Edits to a minibinder against a GyrI-like domain-containing protein

The starting design is a helical minibinder of 92 residues that lays its fourth helix across the target, a GyrI-like domain-containing protein from the Terrabacteria group. Every structure and outcome described here comes from computation, and none has been measured.

Target sequence: MKAEFQISDPVRVHLKDTPVMFMRASADSSEAIQQAWARFEAAVGLKGRRFFGSFDNSSREYRVCTELKEADDPRSLGCEAGTLPGGAYLRARLQGEPPAVYDQIPAAVGELLKRSVSDESRPTIEFYRSRNVIDVLLPIS

Starting design: MTLDELWERLSRSAQAFIAAGGRDAALAAAFRRDARALRRFVARHPERYRNIVPYSDAALRGVRGTFREFKNAYYVLSAWHRHPDRDRRESQ

Along helix 4, binder residues R68, N72, Y75, V76, A79 and W80 cover a largely nonpolar stretch of the target formed by P106, V109, L113 and V117, while binder K71 pairs with target E120. At the end of the helix, binder H81, R82 and H83 meet target D28 to S30, I33, F55, I105 and E126. Helix 1 lies alongside, where binder W7 hydrogen-bonds to target D28 and binder E8, S11 and Q15 gather around target R60. Each variant edits the binder and is compared with the incumbent, the best design up to that point.

H81→F + D87→R ranks worse than the starting design. Histidine at the end of helix 4 touches target D28 and S29 and hydrogen-bonds to the D28 backbone, whereas phenylalanine, lacking a polar group, keeps only the main-chain bond with target S30. The new loop arginine reaches target P99, and binder W7 loses its bond to D28. Weaker contact with the D28 loop is a plausible cause, though the two edits cannot be separated.

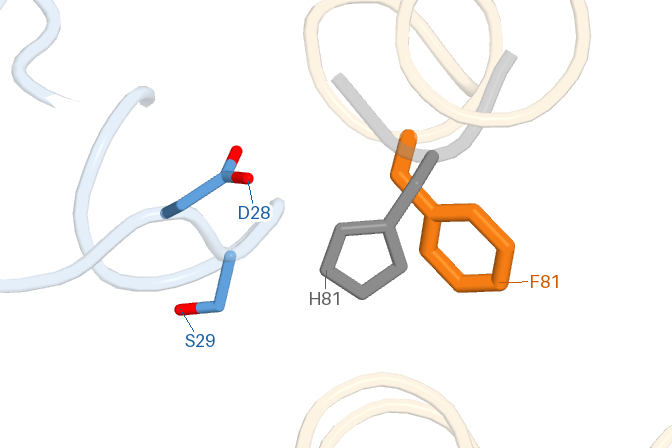
H81→F beside target D28 and S29, with the old side chain in gray, the new one in orange and target residues in blue. The close-ups each come from a single predicted structure, whose polar contacts are dashed; the text counts only contacts that most of the models share.

D4→L is predicted to diminish binding. The aspartate in helix 1 only grazes target S29, and leucine finds no lasting partner. The cost seems indirect: binder W7 and H81 both lose their hydrogen bonds to target D28, and binder E8 moves near that like-charged residue.

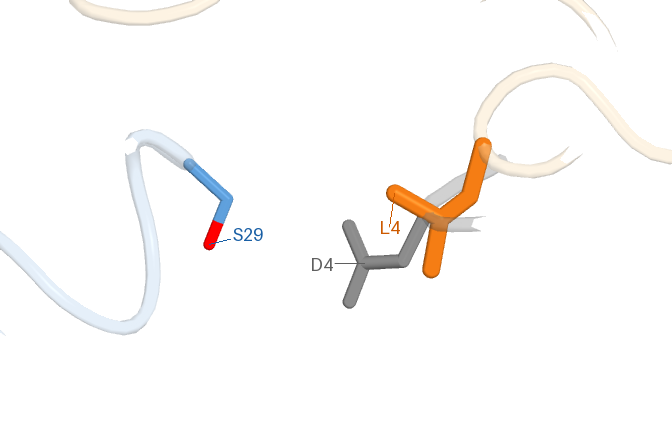
D4→L near target S29.

R68→Y scores below the incumbent. Both side chains rest against target V117, but only arginine hydrogen-bonds to the backbone of target L113. A rigid ring may suit this end of helix 4 less well than a flexible, positively charged chain. Binder D85 also moves close to the like-charged target D103.

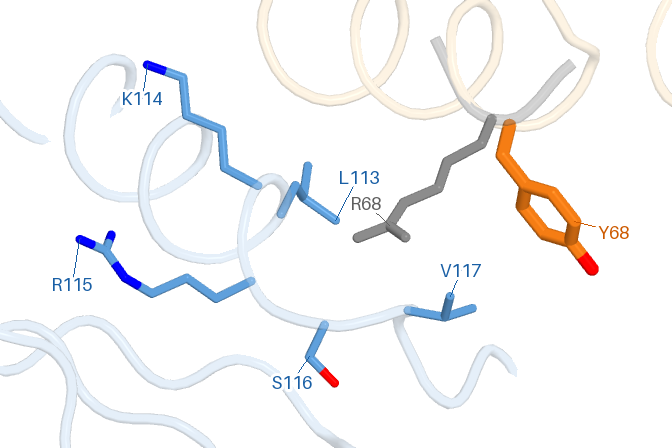
R68→Y beside target L113 through V117.

R82→Q ranks far worse. Glutamine still lies against target I33 and F55, as arginine does, and elsewhere binder Y75 loses its packing with target E120. These small changes do not explain so large a drop. Arginine's reach and positive charge may matter in a site with the target's acidic D28 and E126 nearby.

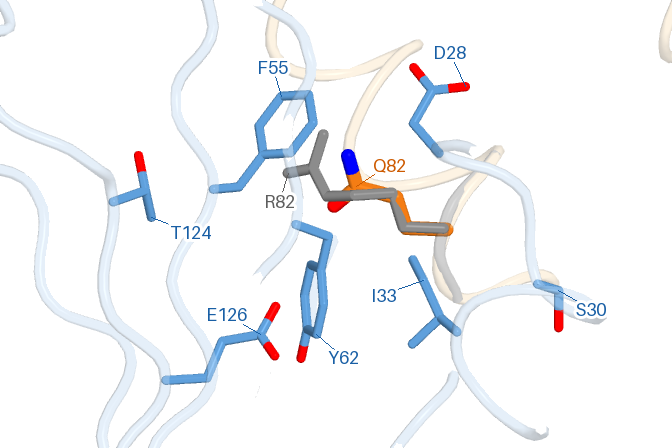
R82→Q among target D28, I33, F55, Y62 and E126.

R82→P + H83→L is predicted to diminish binding sharply. The model cannot place this binder reliably, so there are no new contacts to interpret. The edits remove both the arginine against target I33 and F55 and the histidine that touches target I105 and hydrogen-bonds to E126. Proline may also distort the end of the helix.

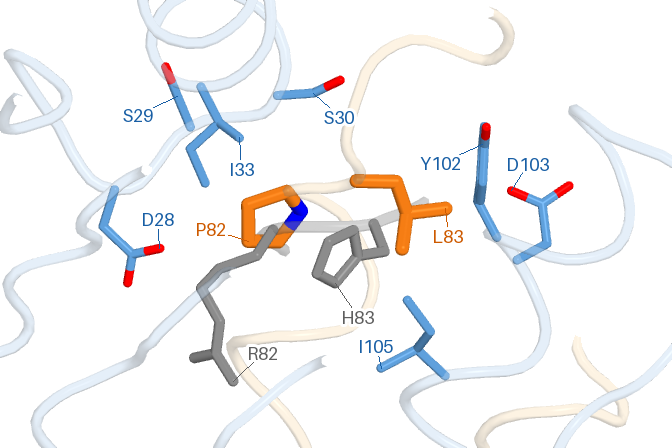
R82→P + H83→L with target D28 to S30, I33, Y102, D103 and I105.

N72→P + R88→M scores far below the incumbent. Proline still touches target L113 but cannot make asparagine's hydrogen bond to its backbone. The binder shifts, and its R68 loses hold of target L113 and V117. Loop position 88 has no stable contact before or after, so a proline disrupting helix 4 is the likelier cause, although it is not tested alone.

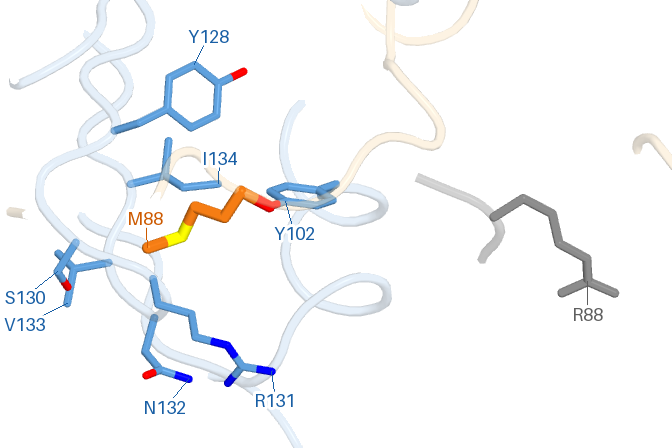
R88→M near target Y102, Y128 and S130 to I134, with the old binder laid onto the new pose.

D4→Y + S11→N also ranks far worse. Tyrosine gives up the aspartate's faint contact with target S29, while asparagine keeps serine's packing and hydrogen bond with target R60. Binder Y74 even adds a bond to R60. The contacts do not account for the decline, and either helix 1 edit could be responsible.

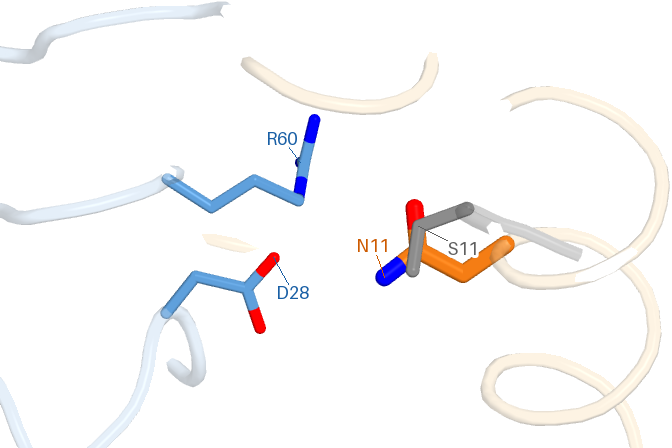
S11→N beside target D28 and R60.

R68→K scores about level with the incumbent and is not kept. Lysine reproduces both the contact with target V117 and the bond to the L113 backbone, which suggests that either long, basic side chain will serve. Binder D85 again approaches target D103, so that approach alone is unlikely to explain the tyrosine result.

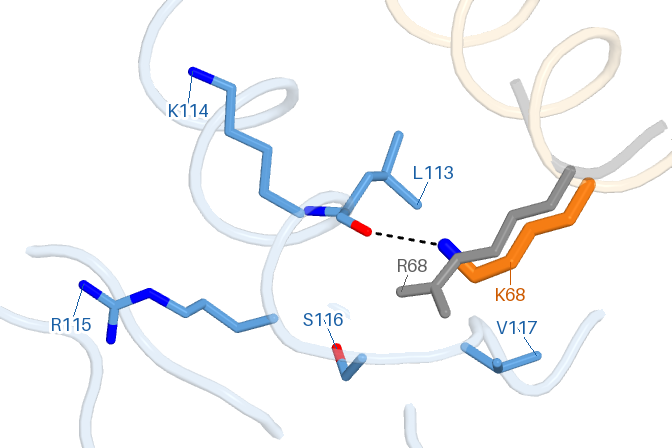
R68→K beside target L113 through V117.

D4→K + R88→E is predicted to diminish binding. Neither new side chain settles against the target. Binder R89 gains a salt bridge with target D103 and binder H83 reaches target P106, but the bond from binder W7 to target D28 disappears, as it does with leucine at position 4. That loss may contribute, though the effects of the two charge reversals are entangled.

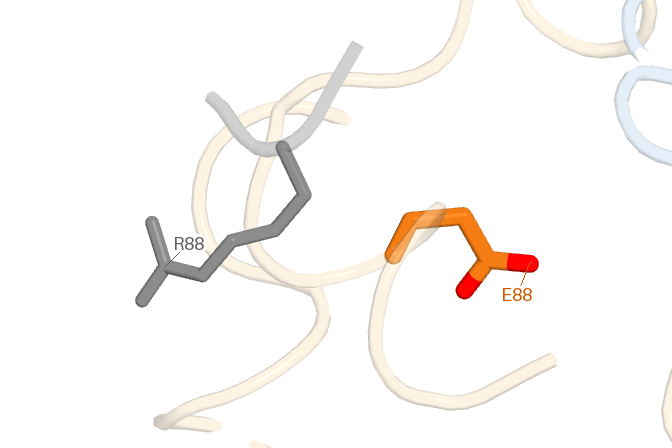
R88→E with the old binder laid onto the new pose and no target residue close enough to draw.

S78→G leaves the ranking essentially unchanged. The serine in helix 4 only brushes target F55, and glycine loses even that. Packing of binder Y75 with target E120 and of binder H81 with target D28 also lapses without evident cost. The serine appears to add little, and the starting design remains the incumbent.

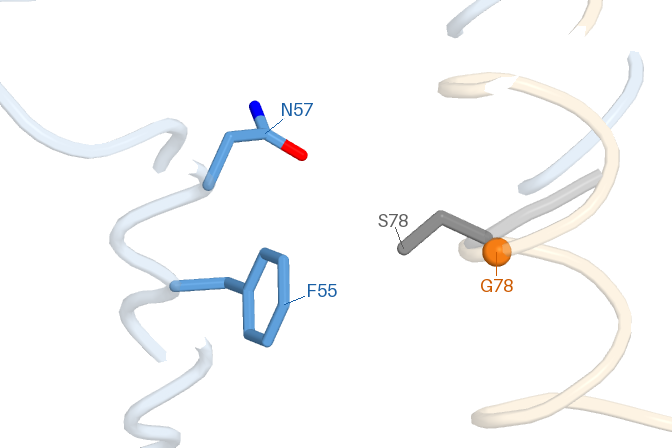
S78→G near target F55 and N57.

P84→V is predicted to boost binding and becomes the incumbent. Just past helix 4, proline leans on target S30, whereas valine hydrogen-bonds to it through the main chain. Proline has no backbone NH and restricts the chain, so replacing it plausibly lets the loop settle closer. In keeping with this, the backbones of binder D85 and R86 bond to target Q34 and S30 respectively, and R86 lies against Q34. The gain comes despite lost contacts, including binder R68's bond to target L113 and binder A79's packing with target V109.

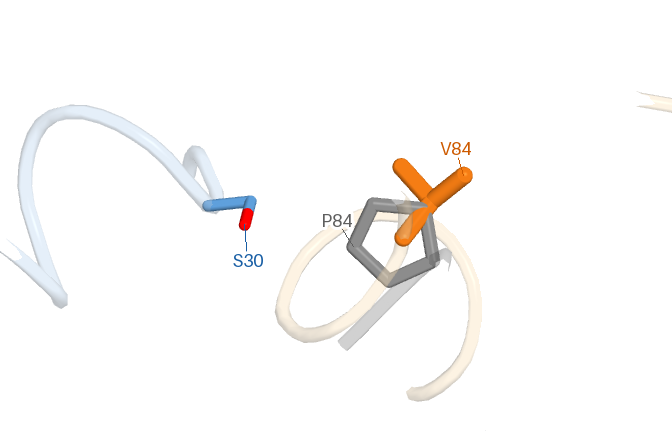
P84→V beside target S30.

R82→K, made with V84 in place, ranks worse. Like arginine in this incumbent, lysine touches target D28, I33 and F55 and bonds to S30 through its backbone. Binder R86 loses its own bond to S30, while binder A79 regains target V109. Taken with the glutamine result, this suggests that charge alone is not enough and that arginine's broad, flat guanidinium group fits the site best.

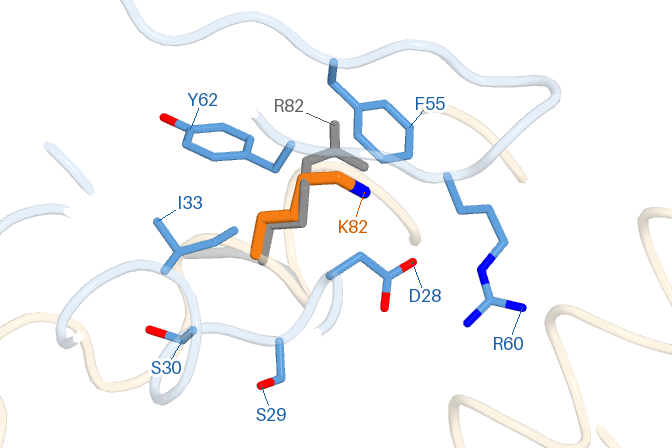
R82→K among target D28, S30, I33, F55, R60 and Y62.

Q15→R + F67→L scores above the incumbent and replaces it. Arginine in helix 1 lies against target R60 as glutamine does, now bringing like charges together. Position 67 in helix 4 has no lasting target contact with either side chain, and binder R86 loses its bond to target S30. The contacts do not explain the improvement, and neither edit can take the credit alone. Both are carried forward with V84.

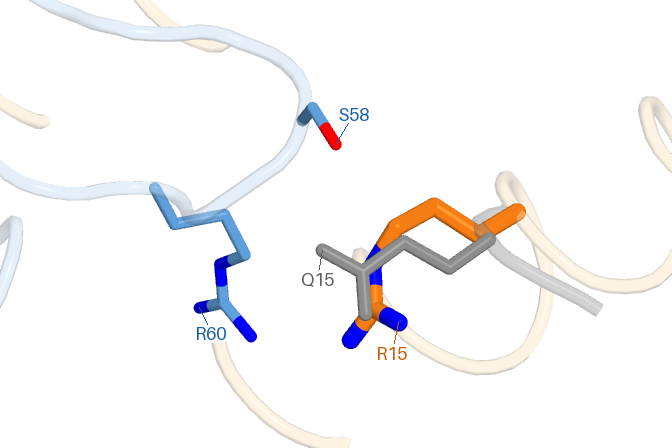
Q15→R beside target S58 and R60.

H83→K is predicted to diminish binding greatly. Histidine touches target I105 and hydrogen-bonds to E126, but lysine turns toward target Y102, D103 and P106 and forms a salt bridge with D103. The following loop also loosens, with binder V84 losing target S30 and binder R86 losing target Q34 and Y128. The compact, polar ring seems to position this whole segment in a way the new salt bridge cannot replace.

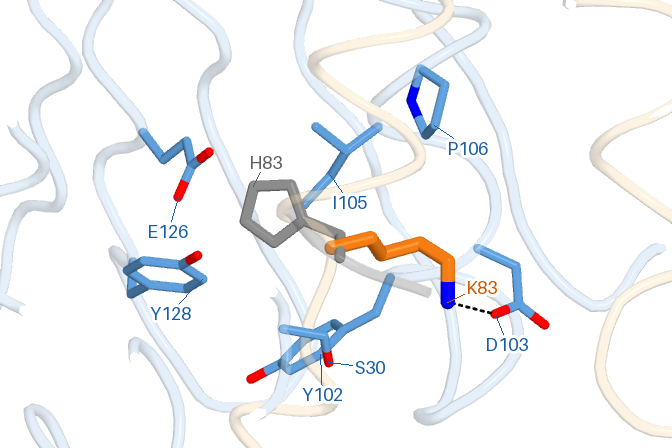
H83→K among target Y102, D103, I105, P106, E126 and Y128.

N72→Y ranks far worse. Asparagine rests against target L113, while tyrosine makes no lasting contact, the binder shifts, and its Y75 leaves target N57. In this incumbent the asparagine already lacks its bond to the L113 backbone, so fit is the likelier issue. As with the proline variant, disturbing this part of helix 4 goes with a displaced binder.

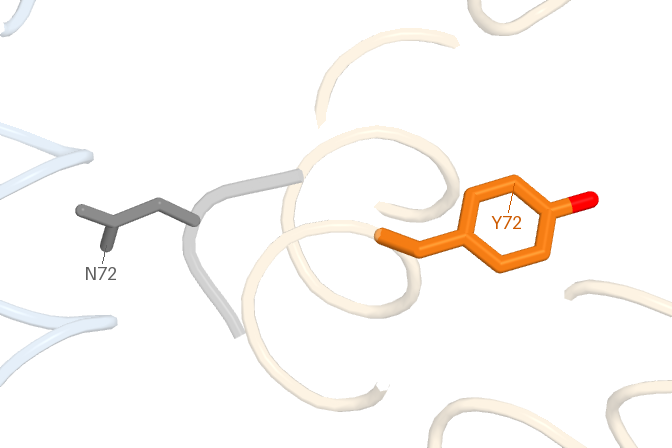
N72→Y with the old binder laid onto the new pose and no target residue close enough to draw.

H81→Y makes little difference to predicted binding and is not adopted. Tyrosine lies against target D28 and S29 without histidine's hydrogen bonds to the D28 and S30 backbones. Those bonds therefore look dispensable if a ring still covers the loop. Phenylalanine does not keep that packing in the earlier variant, which also carries D87→R and lacks the adopted edits.

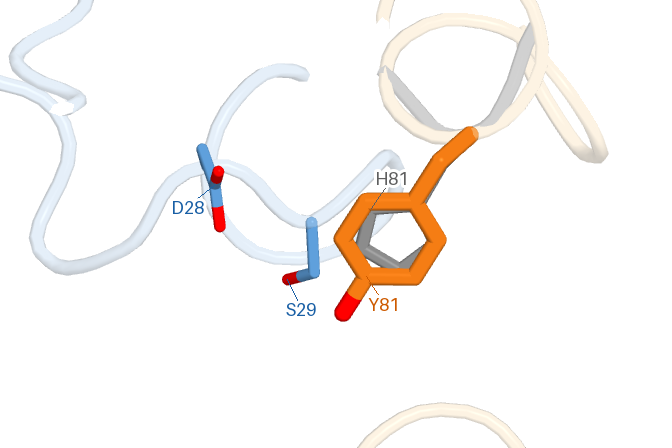
H81→Y beside target D28 and S29.

D4→S + R15→Y ranks about even with the incumbent, which stays. Serine removes a negative charge from near target E31 and makes no contact of its own. Tyrosine keeps the packing with target R60 and bonds to the backbone of target N57, while binder Y75 regains its packing with target E120. Relieving these like-charge pairings brings no net gain, so they may cost little, or the edits may offset each other.

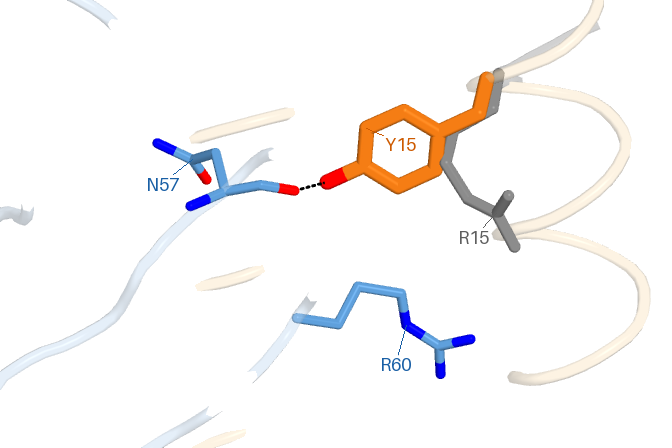
R15→Y beside target N57 and R60.

Y55→R + V84→D scores far below the incumbent. The tyrosine in helix 3 lies against target P106, and arginine abandons that contact. Aspartate keeps valine's backbone bond to target S30, and binder R68 and N72 regain their bonds to the target L113 backbone, without rescuing the variant. Uncovering P106 and adding negative charge to the loop are both plausible causes.

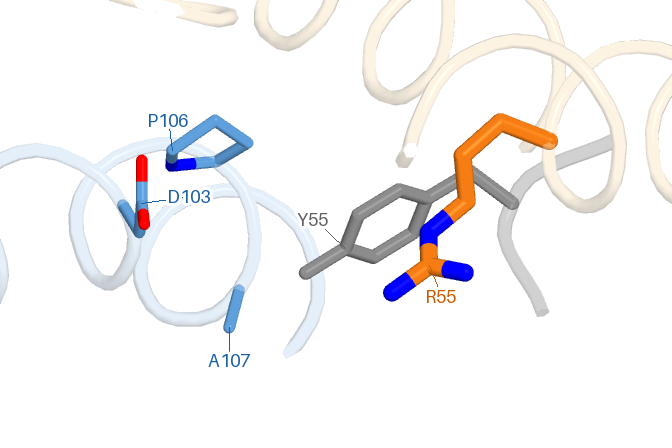
Y55→R near target D103, P106 and A107.

The best design overall carries Q15→R + F67→L + P84→V. It ranks far better than the starting design, and its interface is predicted with confidence.

Final design: MTLDELWERLSRSARAFIAAGGRDAALAAAFRRDARALRRFVARHPERYRNIVPYSDAALRGVRGTLREFKNAYYVLSAWHRHVDRDRRESQ

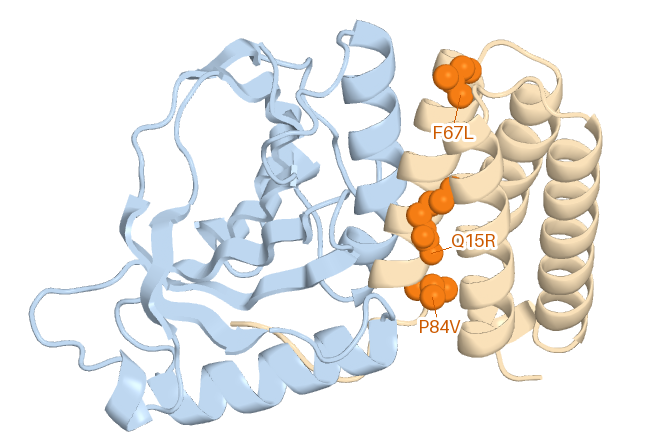
The final complex, with the target in pale blue, the binder in pale orange and side chains that differ from the start as orange spheres.

The predictions favor a binder that keeps helix 4 seated along target P106, V109 and L113. Binder V76, A79 and W80 supply nonpolar cover there, joined by Y55 from helix 3, while Y75 and K71 engage target E120. Of these, only Y55 is edited, and only in a pair, so their roles are inferred mainly from the structure. Binder position 72 appears to need a small side chain compatible with the helix, such as asparagine, and position 68 does best with arginine or lysine beside target V117.

At the end of that helix, the predictions favor arginine at binder position 82 against target I33 and F55, histidine at 83 between target I105 and E126, and histidine or tyrosine at 81 over target D28 and S29. Valine is preferred to proline at 84, probably because it lets the loop's backbone meet target S30. Helix 1 keeps E8 paired with target R60, with arginine or tyrosine at 15 alongside, and variants with aspartate or serine at 4 fare better than those with larger residues. The changes to avoid are proline within helix 4, bulk at 72, and replacing R82 or H83, even when the substitute keeps the charge or offers a new salt bridge.